The target is a Roadblock/LAMTOR2 domain-containing protein from the PVC group.

Target sequence: MFQALTPEVSGKIDGILQELLVRAEADAVYLCDHAGNIIARQTCADYSNEDNIAALAAGSFSATHELARLIGQPRFDYVFHRGENLSVYMQRAPSGMILMVMFGTVSNPGLVRVYAEEAIRELKPLLAGMADEARMRESLAGVEMELDEHAEIFRREGGEA

Starting minibinder: SPLIPIYKSKEDMIRTRKQYLAAFQSKYNELLKAKDTPQTIKNRAKLKAGIDFFTEKIKEAEQ

In silico complex, binder last:
Amino acid sequence: MFQALTPEVSGKIDGILQELLVRAEADAVYLCDHAGNIIARQTCADYSNEDNIAALAAGSFSATHELARLIGQPRFDYVFHRGENLSVYMQRAPSGMILMVMFGTVSNPGLVRVYAEEAIRELKPLLAGMADEARMRESLAGVEMELDEHAEIFRREGGEA
Amino acid sequence: SPLIPIYKSKEDMIRTRKQYLAAFQSKYNELLKAKDTPQTIKNRAKLKAGIDFFTEKIKEAEQ
Repeated sequence: MFQALTPEVSGKIDGILQELLVRAEADAVYLCDHAGNIIARQTCADYSNEDNIAALAAGSFSATHELARLIGQPRFDYVFHRGENLSVYMQRAPSGMILMVMFGTVSNPGLVRVYAEEAIRELKPLLAGMADEARMRESLAGVEMELDEHAEIFRREGGEA
Repeated sequence: SPLIPIYKSKEDMIRTRKQYLAAFQSKYNELLKAKDTPQTIKNRAKLKAGIDFFTEKIKEAEQ
């Protein structure tokens, strides 16, 4: 189970998503990673298959990245699925995350986009700082692996570099 | 891809960051003894960046 970096940062993320939910008159707002794990959520209606929905949304969004590459675009700004009674708006958030807004016929799709873009601007400093620590932890592991491999080679060769 | 760090509390965050700082410093000190090669020079720079990063993050969290 993923959680935000700290309770304080999680509370800030939740507040941003709640504002988006209310202002866009949306049914649900999710922030998830590229694997479809839900990082944060705010909903007026609960969906029994949230994890499966998030995983499919992440996969769908990832597929559109390849499409953008093939047609010569660096990326699409957003992905919008219009349904008869429910629509899904998805936009890339910093650090490889995805902001997903589910909304019905009451909501204005243009306003959903405006408020989603505002939410992403507010999320940017929170998410960028959140991912930097993970990246730094991995850099330590990478250096440790290289040093262990290098030391093993020297031991076998009698220590000559 | 890296997973976002999860902390149970501010105290947990500070404790964990101090553990990482100590690990970066320990490896940096080891590598100071190593012969200079393009690889060891690059790795020392990475370790120094980690030391600086966690030093600042601990300072921020303790304020």

All structures and binding effects described here come from computation, not measurement.

The first trial makes R17K and N43S, after which the binder likely binds more loosely. Lys17 keeps the salt bridge to target Glu133, and Ser43, like the asparagine, rests against target Val143 and hydrogen-bonds to Glu146. Only binder Pro5 loses a contact, with target Glu133, so the interface offers little explanation. The starting design remains the incumbent.

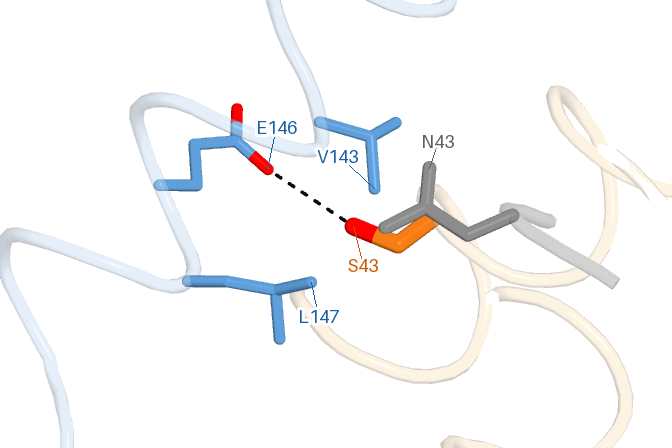
N43S is shown beside target Val143, Glu146 and Leu147, with the old side chain gray, the new one orange and the target's residues blue. Each close-up shows one of several predicted models, with close polar atoms joined by dashes; the description keeps to bonds found in a majority of the models.

For Y20W with F24Y, both in the first helix, the predicted call is no real difference. Trp20 stays against target Arg137 but exchanges Leu140 for Glu133. Tyr24 keeps target Leu140, gives up Met136 and hydrogen-bonds to Arg137. Both positions remain aromatic, and the exchanges may roughly cancel. Neither change is kept.

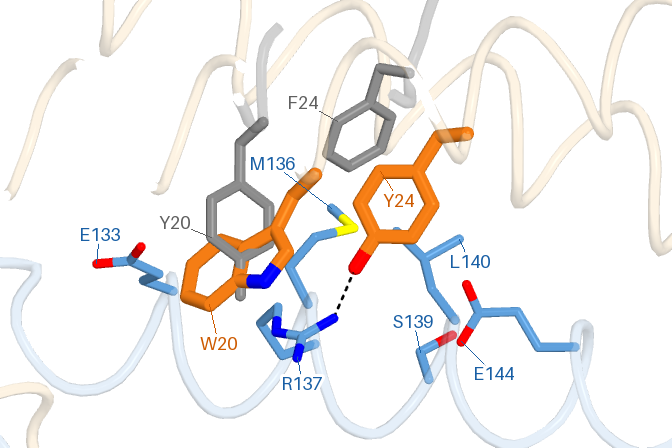
Y20W and F24Y are shown with target Glu133, Met136, Arg137 and Leu140.

Given L3E and Q39V, the binder is expected to bind about as readily as before. Its loop residue 3 only grazes target Ala134 in either form. In the second helix, Val39 settles against target Glu146 and His150, and binder Lys42 gains a salt bridge to that glutamate. The extra contacts bring no clear benefit, and the incumbent stays.

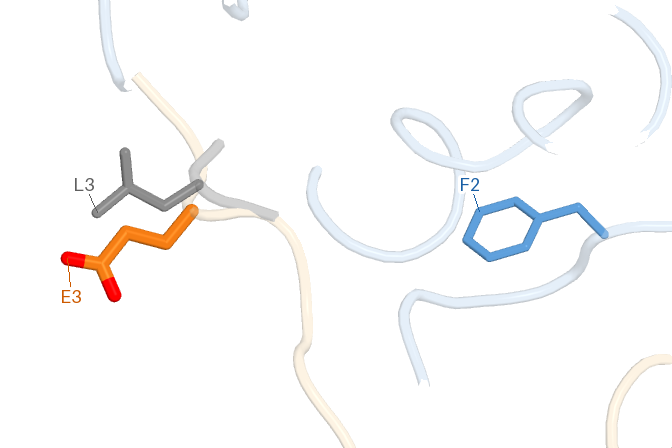
L3E is shown with target Phe2.

Against the target, R17G with A49G makes for an essentially unchanged binder in the prediction. Gly17 loses the salt bridge and packing with target Glu133, while binder position 49 remains at the margin of target Met136. Binder Lys57 now pairs with target Glu133, which may compensate for the missing arginine. The changes are not carried forward.

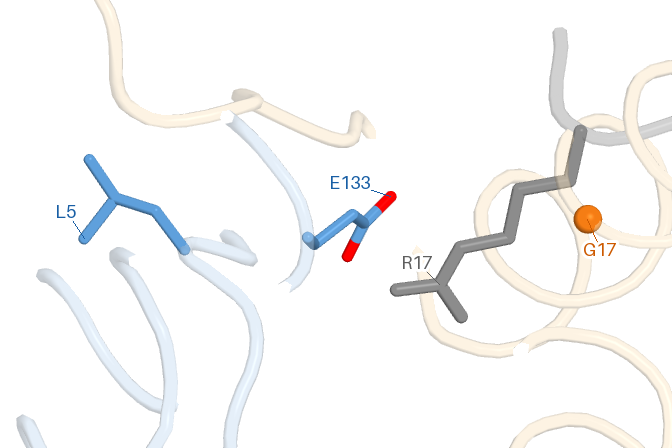
R17G is shown with target Leu5 and Glu133.

Following P5R, Y7F, K46F and F53L, the complex is predicted to be far less stable. The variant cannot be placed reliably, so only the old contacts offer clues. Binder Pro5, Tyr7 and Phe53 all meet target Glu133, Phe53 also covers target Asp132 and Met136, and binder Lys46 leans on target Val143. Losing the tyrosine hydroxyl or the ring at 53 could matter, but no change is isolated. The incumbent stands.

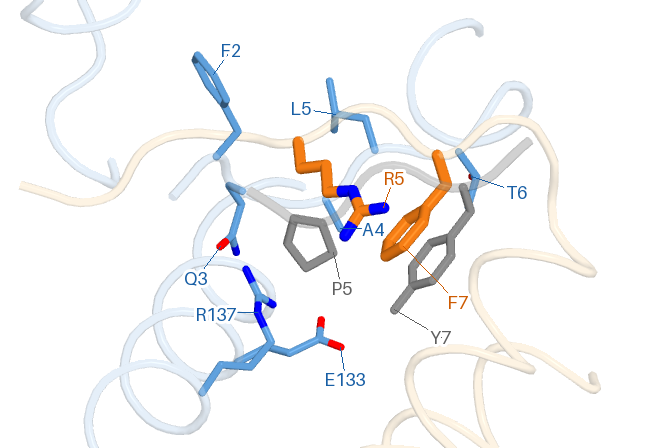
P5R and Y7F are shown with target Phe2 through Thr6, Glu133 and Arg137.

After I4K, Y7R, T16E and A23K, the binder likely binds much as before. Its pose shifts, and Arg7, Glu16 and Lys23 form salt bridges with target Asp14, Arg137 and Glu144, respectively. Lys4, however, abandons the isoleucine's hydrophobic contact with target Met97 and Met130. Exposed charge pairs compete with water, so they may do little more than offset that loss. None of the changes is kept.

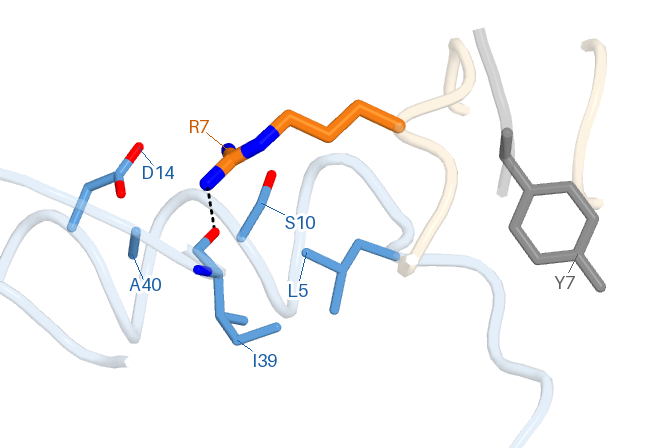
Y7R is shown with target Leu5, Asp14 and Ile39, with the old binder laid onto the new pose.

For Y20L with F53V, the computed verdict is far worse. No dependable arrangement of the complex emerges. In the incumbent, which stays, Tyr20 lies on target Arg137 and Leu140, and Phe53 on target Asp132, Glu133 and Met136. Smaller aliphatic side chains plausibly fail to cover this helical surface, though either change could dominate.

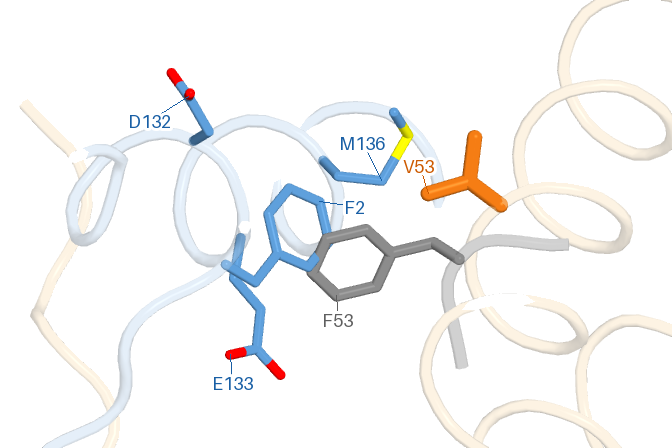
F53V is shown with target Phe2, Asp132, Glu133 and Met136.

Carrying L3P, M13V, Y20W and Q39R, the binder is predicted to bind the target far more readily. Where Gln39 hardly reaches target Glu146, Arg39 lies along Glu146 and His150 and hydrogen-bonds to the histidine, bringing positive charge to an acidic spot. Trp20 offers a broader ring to target Arg137 and Leu140, and Val13 preserves the contact with target Thr6.

The pose also shifts. Binder Pro3 skims target Ile38 and Arg41, while binder Ile4 leaves target Met97 and Met130 to touch Ala4 and pair with the backbone of Ile38. Since Y20W gave no net gain alongside F24Y, the arginine or the rearranged N-terminus may matter more, but the credit belongs to the set. This design becomes the incumbent.

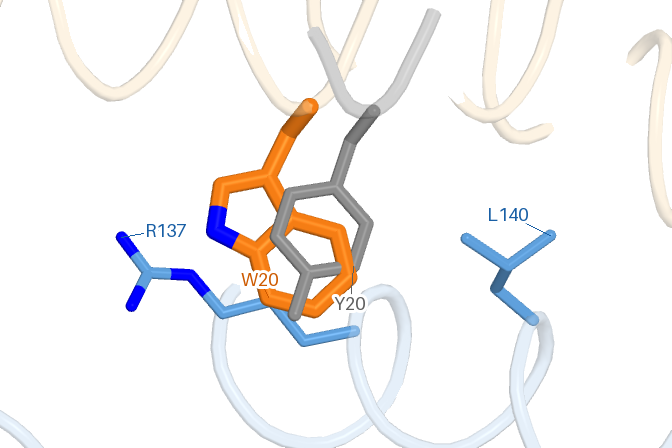
Y20W is shown with target Arg137 and Leu140.

Against the target, P3E, I6M, R39H and L47Q make for a far worse binder by prediction, with no trustworthy pose. The incumbent's Ile6 sits against target Leu5, Pro7 and Ser10, and its Leu47 against target Val143. Polar glutamine may suit that valine poorly, and a shorter, mostly neutral histidine may not replace arginine beside target Glu146. Their shares cannot be separated, and all the changes are dropped.

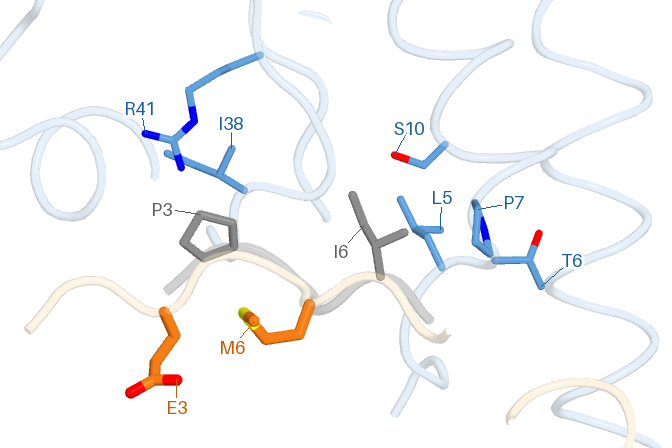
I6M and P3E are shown with target Leu5, Pro7, Ser10, Ile38 and Arg41.

Following P5V and Y7M, the modelled complex is more stable. In the binder's short strand, Val5 keeps the backbone hydrogen bond to target Leu5, adds backbone pairing with Gln3 and packs against Phe2. Valine has the amide hydrogen that proline lacks and favors extended conformations, so better strand pairing is a reasonable inference, although the changes come together. Met7 gives up the tyrosine's contacts with target Thr6 and Arg137 but holds Ala4 and Leu5. Binder Pro2 now engages target Phe2 and Gln3, as binder Ile4 releases target Ile38. This is the new incumbent.

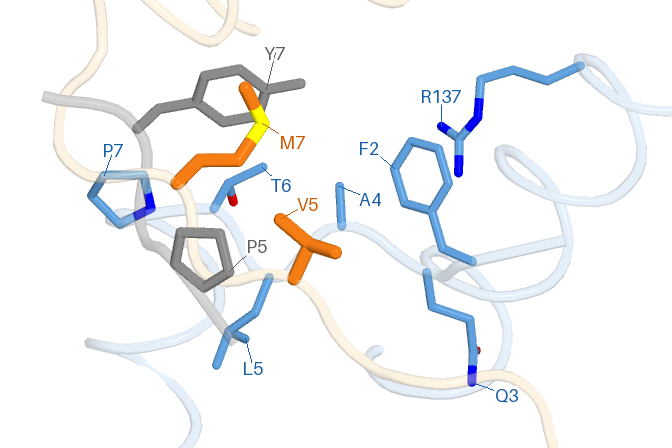
P5V and Y7M are shown with target Phe2 through Pro7 and Arg137.

After S1D, P3M, R39E and F53M, the binder likely binds far more loosely. Asp1 loses the hydrogen bond to target His34 and sits near Glu138, while Glu39 faces target Glu146 with a like charge instead of a salt bridge. Repulsion is a plausible cause. Met3 also trades backbone pairing with target Gln3 for packing, binder Pro2 loses its hold, and Met53 slips from target Glu133 toward Asp132. The incumbent is retained.

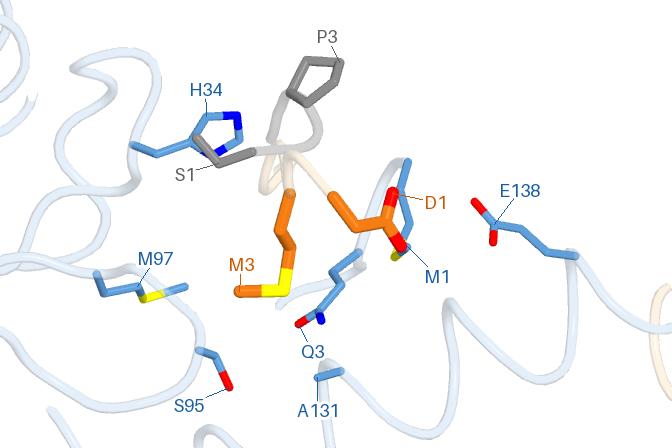
P3M and S1D are shown with target Gln3, His34, Met97 and Glu138, with the old binder laid onto the new pose.

For A23L with I51V, the predicted call is about even. Leu23 reaches target Leu140, which the alanine only brushes, and binder position 51 has no lasting contact either way. More hydrophobic bulk seems to add little where binder Trp20 and Phe24 already cover that leucine. The incumbent stays.

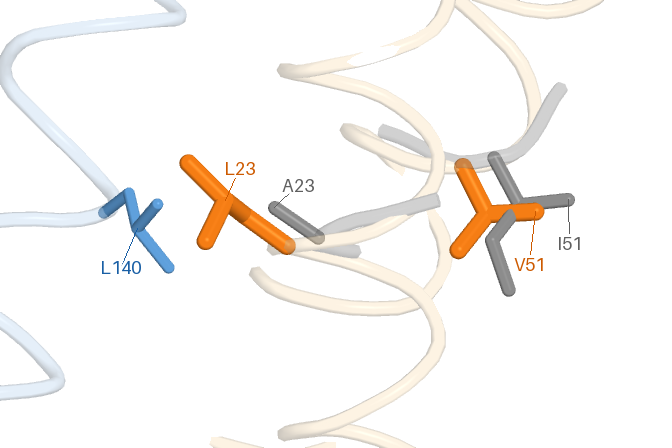
A23L and I51V are shown with target Leu140.

With P3L, V5P, M7Y and R39K, the binder is expected to bind far less readily. Its positions 3, 5 and 7 return to their starting residues, and backbone pairing with target Gln3 disappears as Pro5 moves onto target Glu133, Ala134 and Arg137. Tyr7 hydrogen-bonds to target Glu133 and Arg137, apparently without making up the loss. Lys39, though still positive, scarcely reaches target Glu146 and loses His150. Both regions may contribute, and nothing is kept.

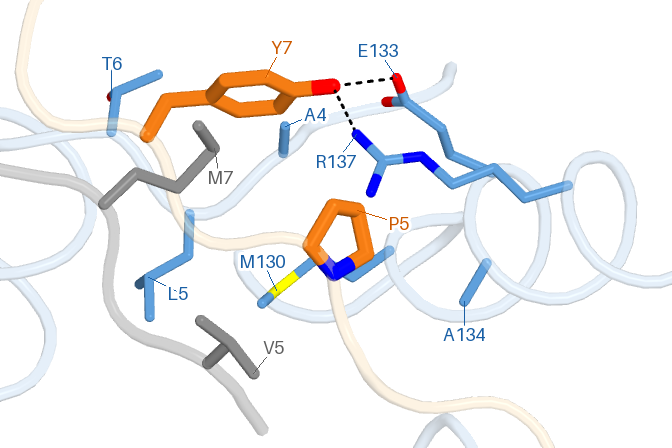
M7Y and V5P are shown with target Ala4, Leu5, Glu133, Ala134 and Arg137.

Against the target, R17I, L47R, F53V and F54Y make for a much poorer predicted binder, with no well-defined placement. The changes remove the salt bridge to target Glu133, put a charge where leucine meets target Val143, and alter both rings lying on target Glu133 and Met136. Losing binder Arg17 was tolerated in an earlier background, so suspicion falls more on the second helix's hydrophobic face. The incumbent holds.

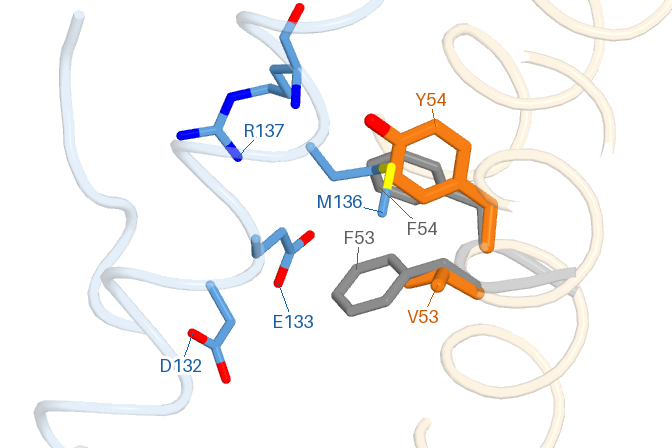
F54Y and F53V are shown with target Asp132, Glu133, Met136 and Arg137, with the variant laid onto the earlier design's pose.

After I6V and A23L, the binder likely binds about as before. Either side chain at binder position 6 makes only glancing contact with target Leu5, so shortening it probably costs little. Leu23 again meets target Leu140 without a clear gain, and the incumbent is unchanged.

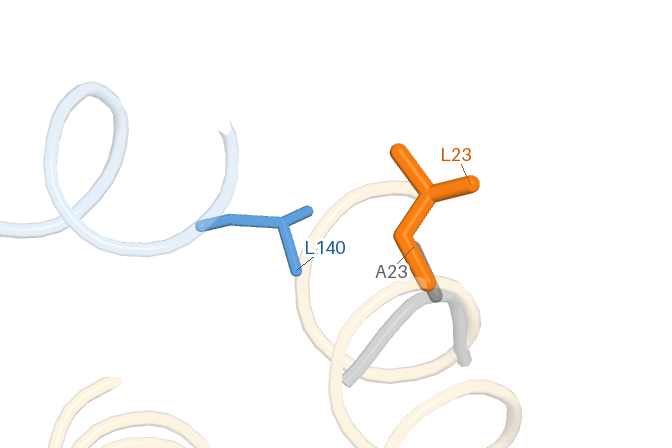
A23L is shown with target Leu140.

For V5S with K57Y, the computed verdict is far worse, and the binder finds no convincing position. The incumbent's Val5 packs against target Phe2 while pairing with Gln3 and Leu5, whereas its Lys57 only skirts target Glu133. Serine can make the same backbone bonds but is less hydrophobic and a weaker strand former, which suggests that the side chain matters too. Harm from Tyr57 cannot be excluded, and both changes are discarded.

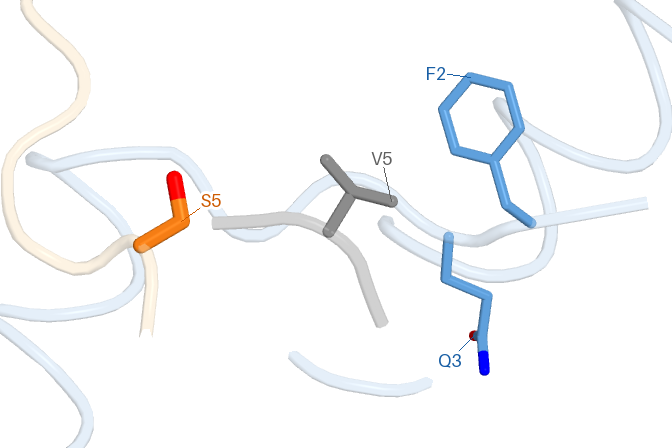
V5S is shown with target Phe2 and Gln3, with the variant laid onto the earlier design's pose.

Following I4F, N43W, K46W and G50I, the complex is predicted to be far less stable, and its geometry is uncertain. In the incumbent, Ile4 nestles among target Ile39, Met97 and Met130, Asn43 and Lys46 flank target Val143, and Gly50 lies just off target Met136. Every change adds bulk, so crowding is plausible, though it cannot be pinned to one site. The incumbent stays.

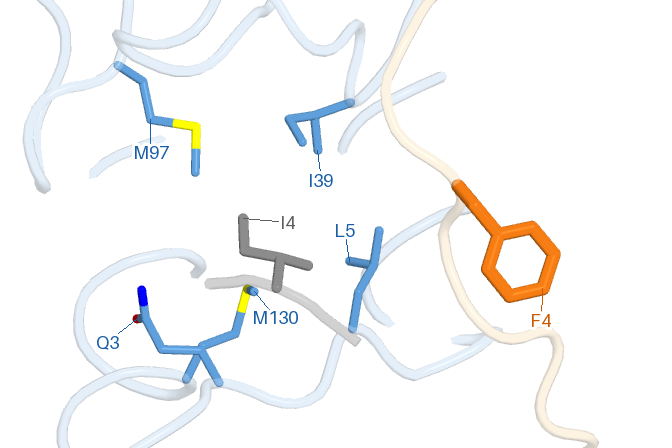
I4F is shown with target Ile39, Met97 and Met130, with the variant laid onto the earlier design's pose.

The best design overall comes from the tenth trial. It carries L3P, P5V, Y7M, M13V, Y20W and Q39R, and is predicted to bind far better than the start, with a confidently modelled interface.

Final sequence: SPPIVIMKSKEDVIRTRKQWLAAFQSKYNELLKAKDTPRTIKNRAKLKAGIDFFTEKIKEAEQ

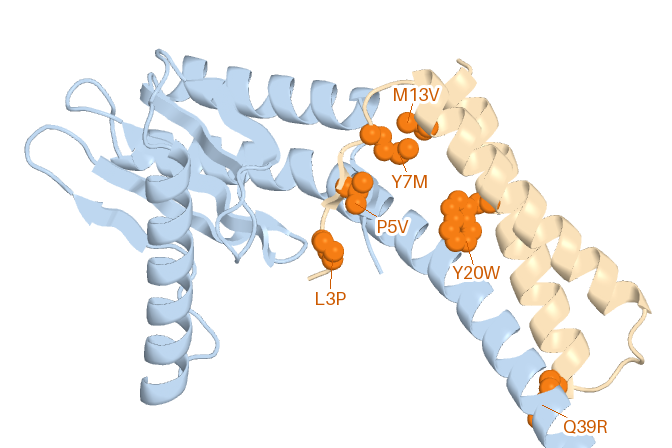
The whole final complex is shown with the target pale blue, the binder pale orange and the side chains that differ from the start as orange spheres.

The predictions favor a binder that pairs with the target's N-terminal strand while covering its C-terminal helical surface. Binder Pro2, Pro3, Val5 and Met7 supply backbone hydrogen bonds along target Gln3 to Leu5. Binder position 5 appears best served by a hydrophobic strand former with a free amide hydrogen, and position 4 by an aliphatic side chain that fits among target Ile39, Met97 and Met130.

On the binder's helices, they favor aromatics at 20 and 24 over target Met136, Arg137 and Leu140, phenylalanines at 53 and 54 over target Glu133 and Met136, and leucine at 47 against target Val143, with Asn43 and Lys46 alongside. Arginine at binder position 39 suits target Glu146 and His150. Extra salt bridges elsewhere, or a larger hydrophobe at binder position 23, bring no evident gain.

Because changes always come in groups, what to avoid is also an inference. The predictions disfavor acidic residues near target Glu138 and Glu146, proline or serine at binder position 5, polar residues at 47, loss of the ring at 53, and bulk added jointly at 4, 43, 46 and 50.